# Designing a nanobody against a copper resistance protein

The target, a copper resistance protein from Mesorhizobium tamadayense: MRVDLSTEQVKAGDVTFNVTNTSRTLAHEFVVVRSDKPIGALHYNEHEKEVEESALEVVNEIEDIEPGKSGTLTVKLEPGSYILLCNKAGHFKLGMVNHIAVTN

The starting nanobody, numbered sequentially along its chain: QVQLQESGGGLVQAGGSLRLSCAASGITFSDYFNAWYRQTPGKQRERIAIILKAGRKKYVDSVKGRFTISRDDAKNTMYLQMNSLIPEDTAVYYCNLLLTRYGLKDEFWGRGTQVTVSS

In silico complex, binder last:
């Protein structure tokens, strides 16, 4: 399980994410977080099996992308480091997380 | 000046219901994570319900199915509907607003309201 990106960086401004769920059975979500922390440093709720979103700078998200469907998210991003993750139970620990850089 | 004010607490018999309100001035609830906490003497404050930024609601297991968090953006007020109350729900209840932006944490707490559930 992973988040695959077409690029490792984008320019600051209005960024549109076109997100396709290629799973045949699992719904996913797409959460945009402003953070330069390592993946392992994010606060993880072991009981709920998810990252604690209230401890993060959450920019925006697509809450549900059904199996085989796509979602679109346009957000204004300042320059910096960002983490893109799925917070469905267990998915973050199974590798549904990646980084993207936002540059001038 | 930001001020949060809880109301709706009190004494209720087991099996009863209460609705807590948290009204705010100087701040807009929809800009923040919105949560209810409770605290019993000698224990740490526990988050029991939260509205996440996209609107998803989460609850601790001890209140799932009995408590409902909600928000009325037109009234700038957050609520906690508490049904099927049990003596273990006796606590001071606090409303909480939290936002992190540009690495800065912006957090506000109400003064708390007492809920007492008698058997």
């Amino acid at each position: 399980m992973r988040v695959d990106l077409s690029t490792e960086q984008v320019k600051a401004g209005d960024v549109t994410f076109n997100v396709t769920n290629t799973s045949r059975t699992l719904a996913h979500e797409f959460v945009v977080v402003r953070s330069d922390k390592p993946i392992g440093a994010l606060h993880y709720n072991e009981h709920e099996k998810e990252v604690e979103e209230s401890a993060l700078e959450v920019v925006n998200e697509i809450e549900d992308i059904e199996p085989g469907k796509s979602g679109t998210l346009t957000v204004k991003l300042e320059p910096g480091s960002y983490i893109l993750l799925c917070n469905k139970a267990g998915h973050f620990k199974l590798g549904m997380v990646n980084h993207i850089a936002v540059t001038n | 000046q930001v001020q949060l004010q809880e109301s709706g607490g009190g004494l209720v018999q087991a099996g009863g219901s209460l609705r807590l309100s948290c009204a705010a001035s100087g701040i807009t609830f929809s800009d923040y994570f919105n949560a209810w906490y409770r605290q019993t003497p000698g224990k740490q404050r526990e988050r029991i319900a939260i509205i996440l930024k996209a609107g998803r609601k989460k609850y601790v297991d001890s209140v799932k199915g009995r408590f409902t968090i909600s928000r009325d953006d037109a009234k700038n007020t957050m609520y906690l509907q508490m049904n099927s109350l049990i003596p273990e729900d006796t606590a001071v209840y606090y409303c909480n607003l939290l936002l992190t932006r540009y690495g800065l944490k912006d957090e506000f707490w109400g003064r708390g309201t007492q809920v007492t559930v008698s058997s």

All structures and binding outcomes here are computed predictions, not measurements.

## 1. L52K, K57T and T100V

The nanobody received L to K at position 52 and K to T at 57, both in CDR2, and T to V at 100 in CDR3. L52 had grazed target E53, K57 had no stable contact, and T100 had rested against target E57.

This variant was predicted to bind more avidly than the starting design, and was kept. K52 formed salt bridges with target E29 and E53, V100 lay along A55, L56 and E57, and T57 made no lasting contact. Both the added charge and the broader packing may have helped.

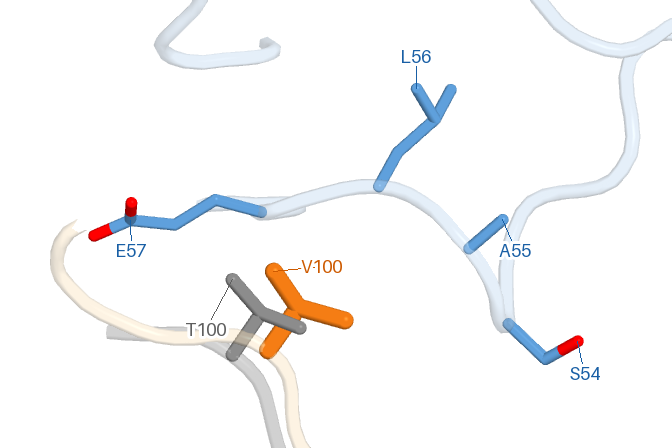
T100V near target S54, A55, L56 and E57, with the old side chain gray, the new one orange and target residues blue. Dashes in these pictures mark polar contacts in a single prediction; the discussion ignores those that don't recur across predictions.

## 2. F33P

Next came F to P at position 33 in CDR1, where the ring had packed against target S54. Against the best design so far, the prediction was far weaker, with no reliable pose. Proline probably could not replace the ring's surface, and may have distorted the backbone.

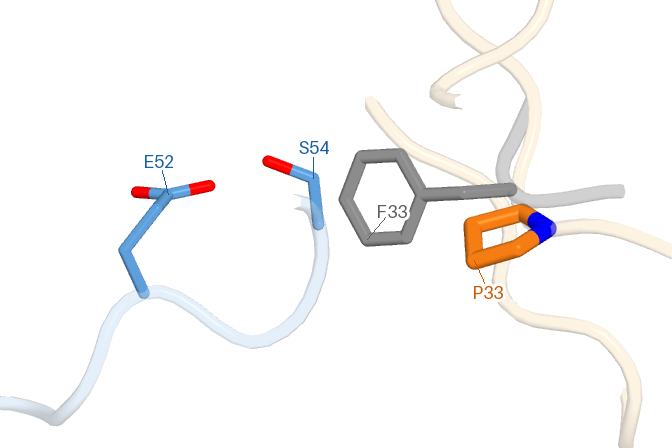
F33P laid onto the earlier design's pose, near target E52 and S54.

## 3. A54S

A to S at position 54 changed a CDR2 residue nestled against target E61 and E63. The modeled complex was about as stable as before, and the mutation was set aside. Serine hydrogen-bonded to E61, but binder G55 and R56 lost backbone bonds to E63, perhaps canceling the gain.

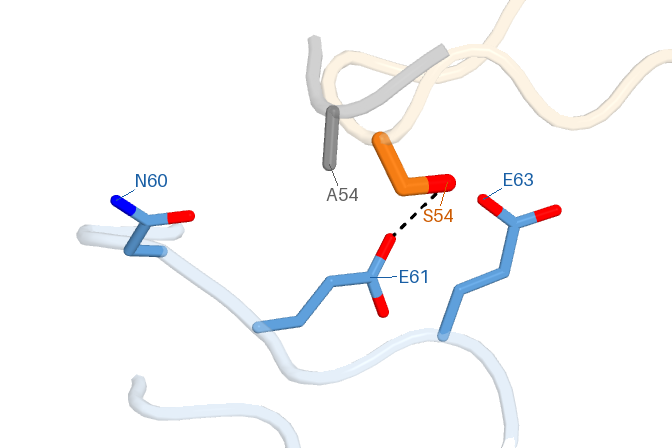
A54S beside target N60, E61 and E63.

## 4. R56Y, V100G and G103D

This variant combined R to Y at position 56, V to G at 100 and G to D at 103. R56 had formed salt bridges with target E29 and D64 and hydrogen bonds with E63. V100 had covered target A55 through E57, and G103 had brushed E57.

It performed far worse in prediction than the best design so far, and no trustworthy pose emerged. Lost charge pairing, lost packing and a new acid near E57 were all plausible causes.

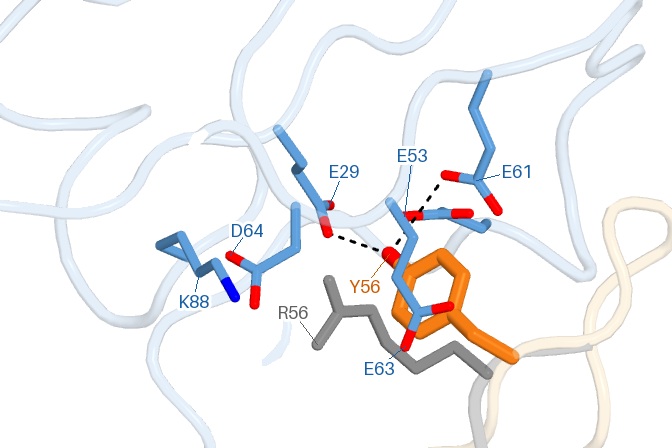
R56Y among target E29, E53, E61, E63, D64 and K88.

## 5. L104V

L to V at position 104 shortened a CDR3 residue with no consistent target contact. The computed interface became neither stronger nor weaker, so leucine stayed. Valine did not engage the target either.

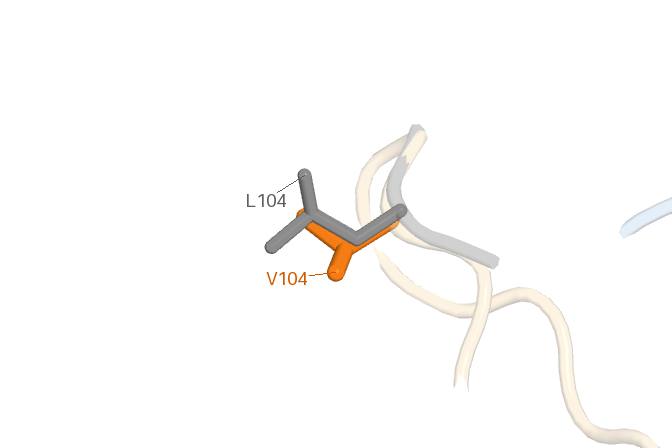
L104V, with no target residue close enough to draw.

## 6. R101N

R to N at position 101 replaced a CDR3 arginine that only skimmed target E57. The variant was expected to bind less avidly than the best design so far, and its pose was uncertain. So light a contact explained little, though general attraction to the acidic surface may have mattered.

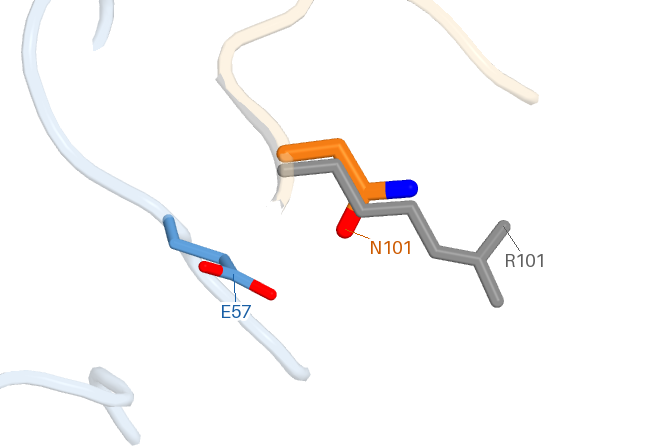
R101N near target E57.

## 7. L98V

L to V at position 98 trimmed a CDR3 side chain that leaned on target S54. Predicted binding was stronger, and this became the best design so far. Valine scarcely reached S54, and binder R47 lost its hydrogen bond there, so the contacts did not explain the gain.

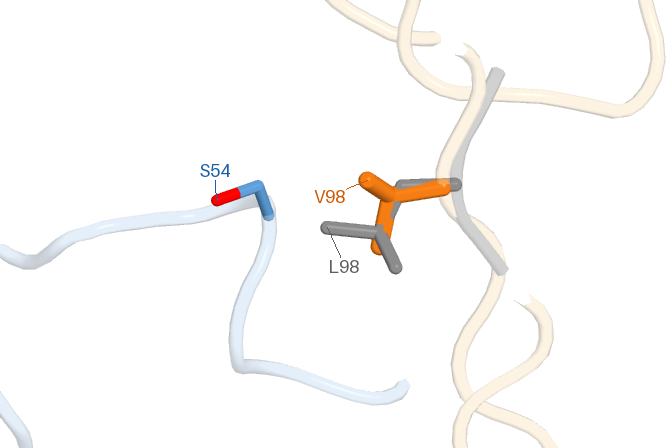
L98V beside target S54.

## 8. K52I

K to I at position 52 replaced a lysine then paired with target E50 and E53. The complex was predicted to be less stable. Isoleucine only grazed E53 and E61, suggesting that this acidic patch needed a charged partner more than a hydrophobic one.

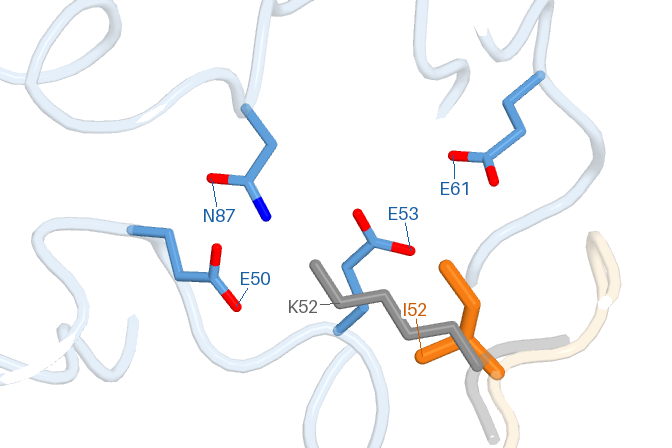
K52I among target E50, E53, E61 and N87.

## 9. A54T and L99R

A to T at position 54 came with L to R at 99. A54 had sat against target E61 and E63, while L99 in CDR3 had no steady partner.

The variant outperformed the best design so far in the model, and both mutations were carried forward. T54 kept the packing and hydrogen-bonded to E63, and binder K52 gained a salt bridge with E61. R99 made no stable contact, but its charge could have contributed, so threonine could not take sole credit.

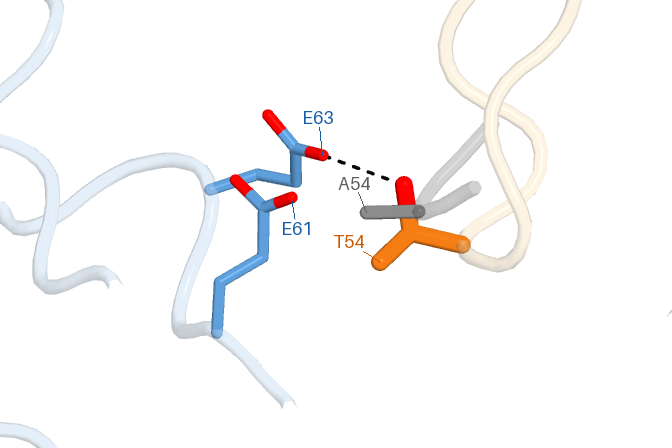
A54T beside target E61 and E63.

## 10. F33L, K52V and R56K

Here the mutations were F to L at position 33, K to V at 52 and R to K at 56. F33 had packed on target E53 and S54, K52 had bridged to E53, E61 and E63, and R56 to E63 and D64.

The predicted interface became weaker. L33 retained the packing and K56 paired with target E29, E53 and E61, but V52 hardly touched anything. Losing K52 was a likely cause, though it was not isolated here.

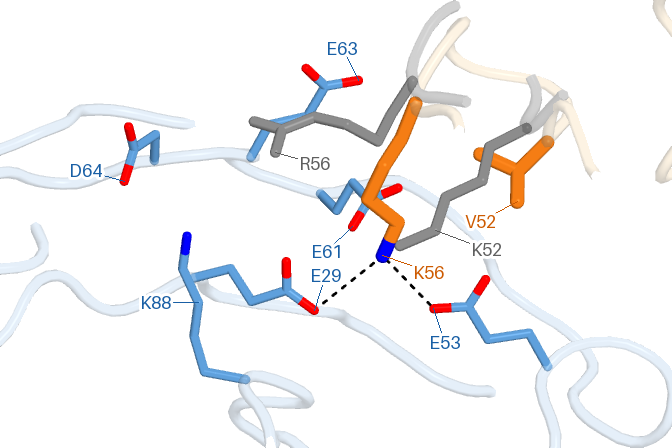
R56K and K52V among target E29, E53, E61, E63, D64 and K88.

## 11. K52R

K to R at position 52 preserved the charge that paired with target E53, E61 and E63. This variant was predicted to bind less avidly than the best design so far. Arginine kept only the bridge to E53, perhaps because its broad, flat tip fitted poorly among the glutamates.

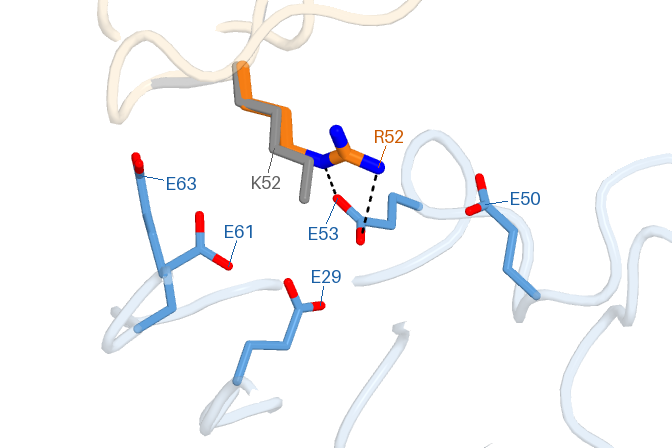
K52R among target E29, E50, E53, E61 and E63.

## 12. K53P

K to P at position 53 changed a CDR2 residue in glancing contact with target V58. Binding was computed to be stronger, and proline was kept. P53 had no steady contact, while binder K58 gained packing on target E50 and some CDR3 packing disappeared. Proline may have stiffened CDR2 in a useful shape, but the contacts alone gave no clear explanation.

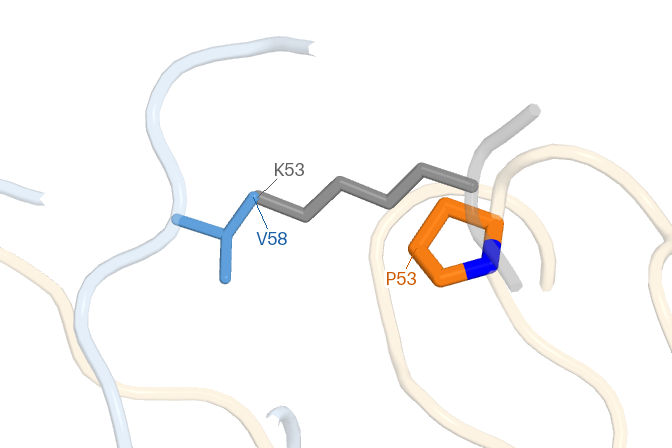
K53P near target V58.

## 13. K52I and Y59F

K to I at position 52 was paired with Y to F at 59. K52 still bridged to target E53, E61 and E63, and Y59 lightly touched target E48.

The modeled complex was far less stable. I52 merely brushed E53 and E61, F59 had no lasting contact, and binder T54 and R56 lost interactions with E63. Removing the lysine probably loosened this part of CDR2, although Y59F may have added to the damage.

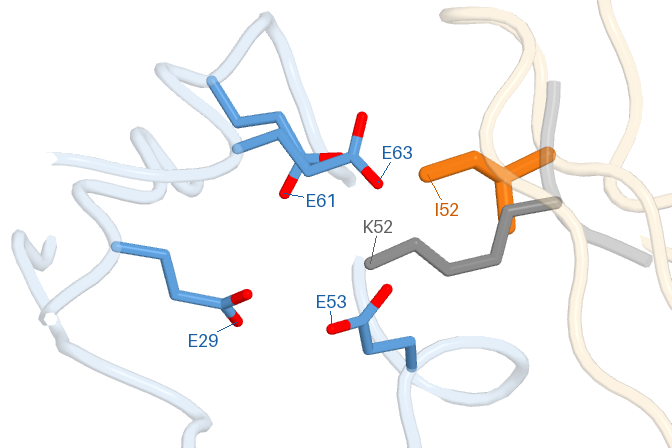
K52I among target E29, E53, E61 and E63.

## 14. Y102Q

Y to Q at position 102 altered a CDR3 residue whose backbone hydrogen-bonded to target E57. Its predicted performance was on par with the best design so far, and tyrosine stayed. Glutamine added a hydrogen bond to target E78 and kept the backbone bond, which seemed to matter more than the side chain.

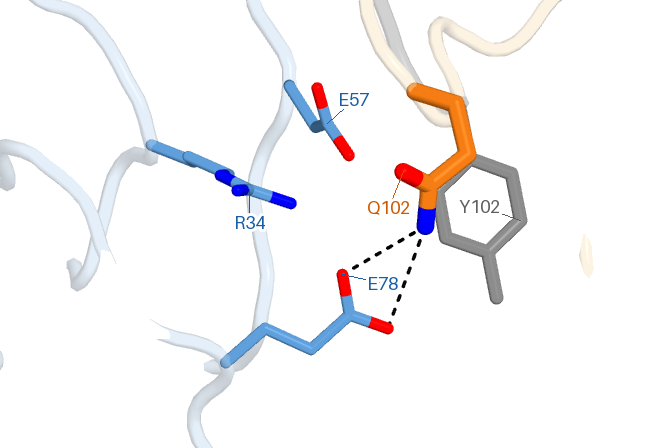
Y102Q near target R34, E57 and E78.

## 15. K52R

K to R at position 52 was tried with P53 in place, the lysine still pairing with target E53, E61 and E63. The computed interface became weaker. Arginine now bridged to E29, E53 and E61, but again missed E63, suggesting that where the charge landed mattered.

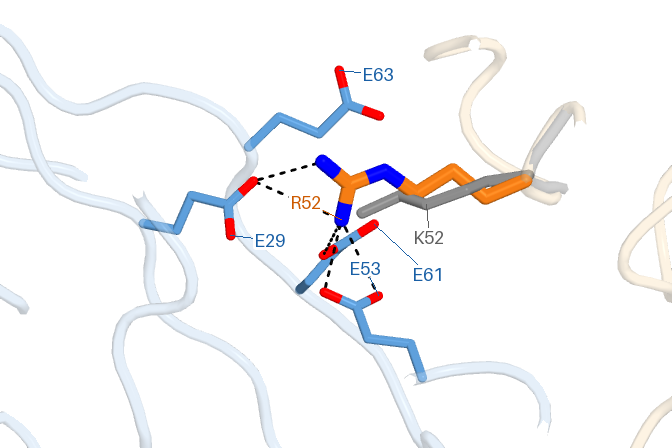
K52R among target E29, E53, E61 and E63.

## 16. F33L, I50L and T54R

This variant carried F to L at position 33, I to L at 50 and T to R at 54. F33 had rested on target E53 and S54, I50 had grazed S54, and T54 had packed against E61 and E63, hydrogen-bonding to the latter.

It was predicted to bind less avidly than the best design so far. L33 held only S54, L50 had no steady contact, and R54 just skimmed target N60, E61 and E63. Binder K52 and R56 lost their bridges to E63, possibly because R54 crowded them.

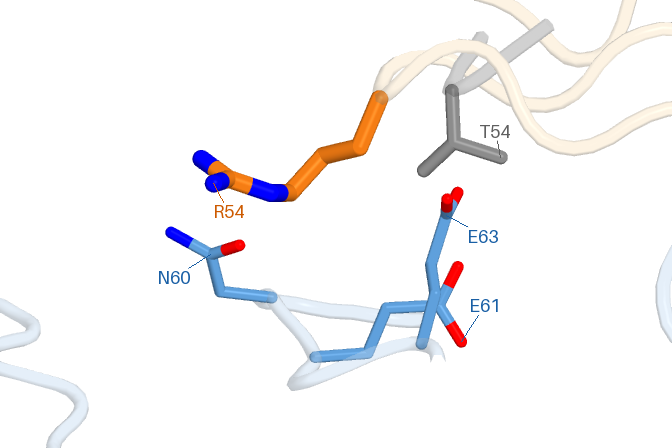
T54R beside target N60, E61 and E63.

## What this target wants

The best design overall was variant 12, carrying L52K, K53P, A54T, K57T, L98V, L99R and T100V. It was predicted to bind far better than the starting design, with a confidently modeled interface.

Its sequence: QVQLQESGGGLVQAGGSLRLSCAASGITFSDYFNAWYRQTPGKQRERIAIIKPTGRTKYVDSVKGRFTISRDDAKNTMYLQMNSLIPEDTAVYYCNLVRVRYGLKDEFWGRGTQVTVSS

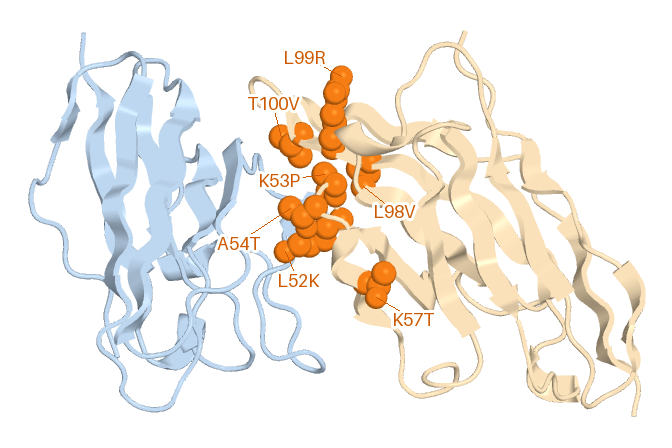
The final complex, with the target pale blue, the nanobody pale orange and side chains that differ from the start as orange spheres.

The predictions favored well-placed positive charges against this acidic surface. The clearest preference was lysine at binder position 52, reaching target E53, E61 and E63. Alongside it, R56 paired with target E63 and D64, K58 with E50, and framework R47 with E52. Small side chains suited position 54, and proline was favored at 53.

Packing came from the nanobody's F33 on target E53 and S54, and from V100 on A55 through E57, while the backbone at 102 and 103 held E57. Valine was preferred to leucine at 98, and positions 102 and 104 tolerated the substitutions tried.

The predictions argued against hydrophobic residues or arginine at 52, proline at 33 and asparagine at 101. Arginine at 54, tyrosine at 56, glycine at 100 and aspartate at 103 also looked risky, though each was tested only alongside other mutations.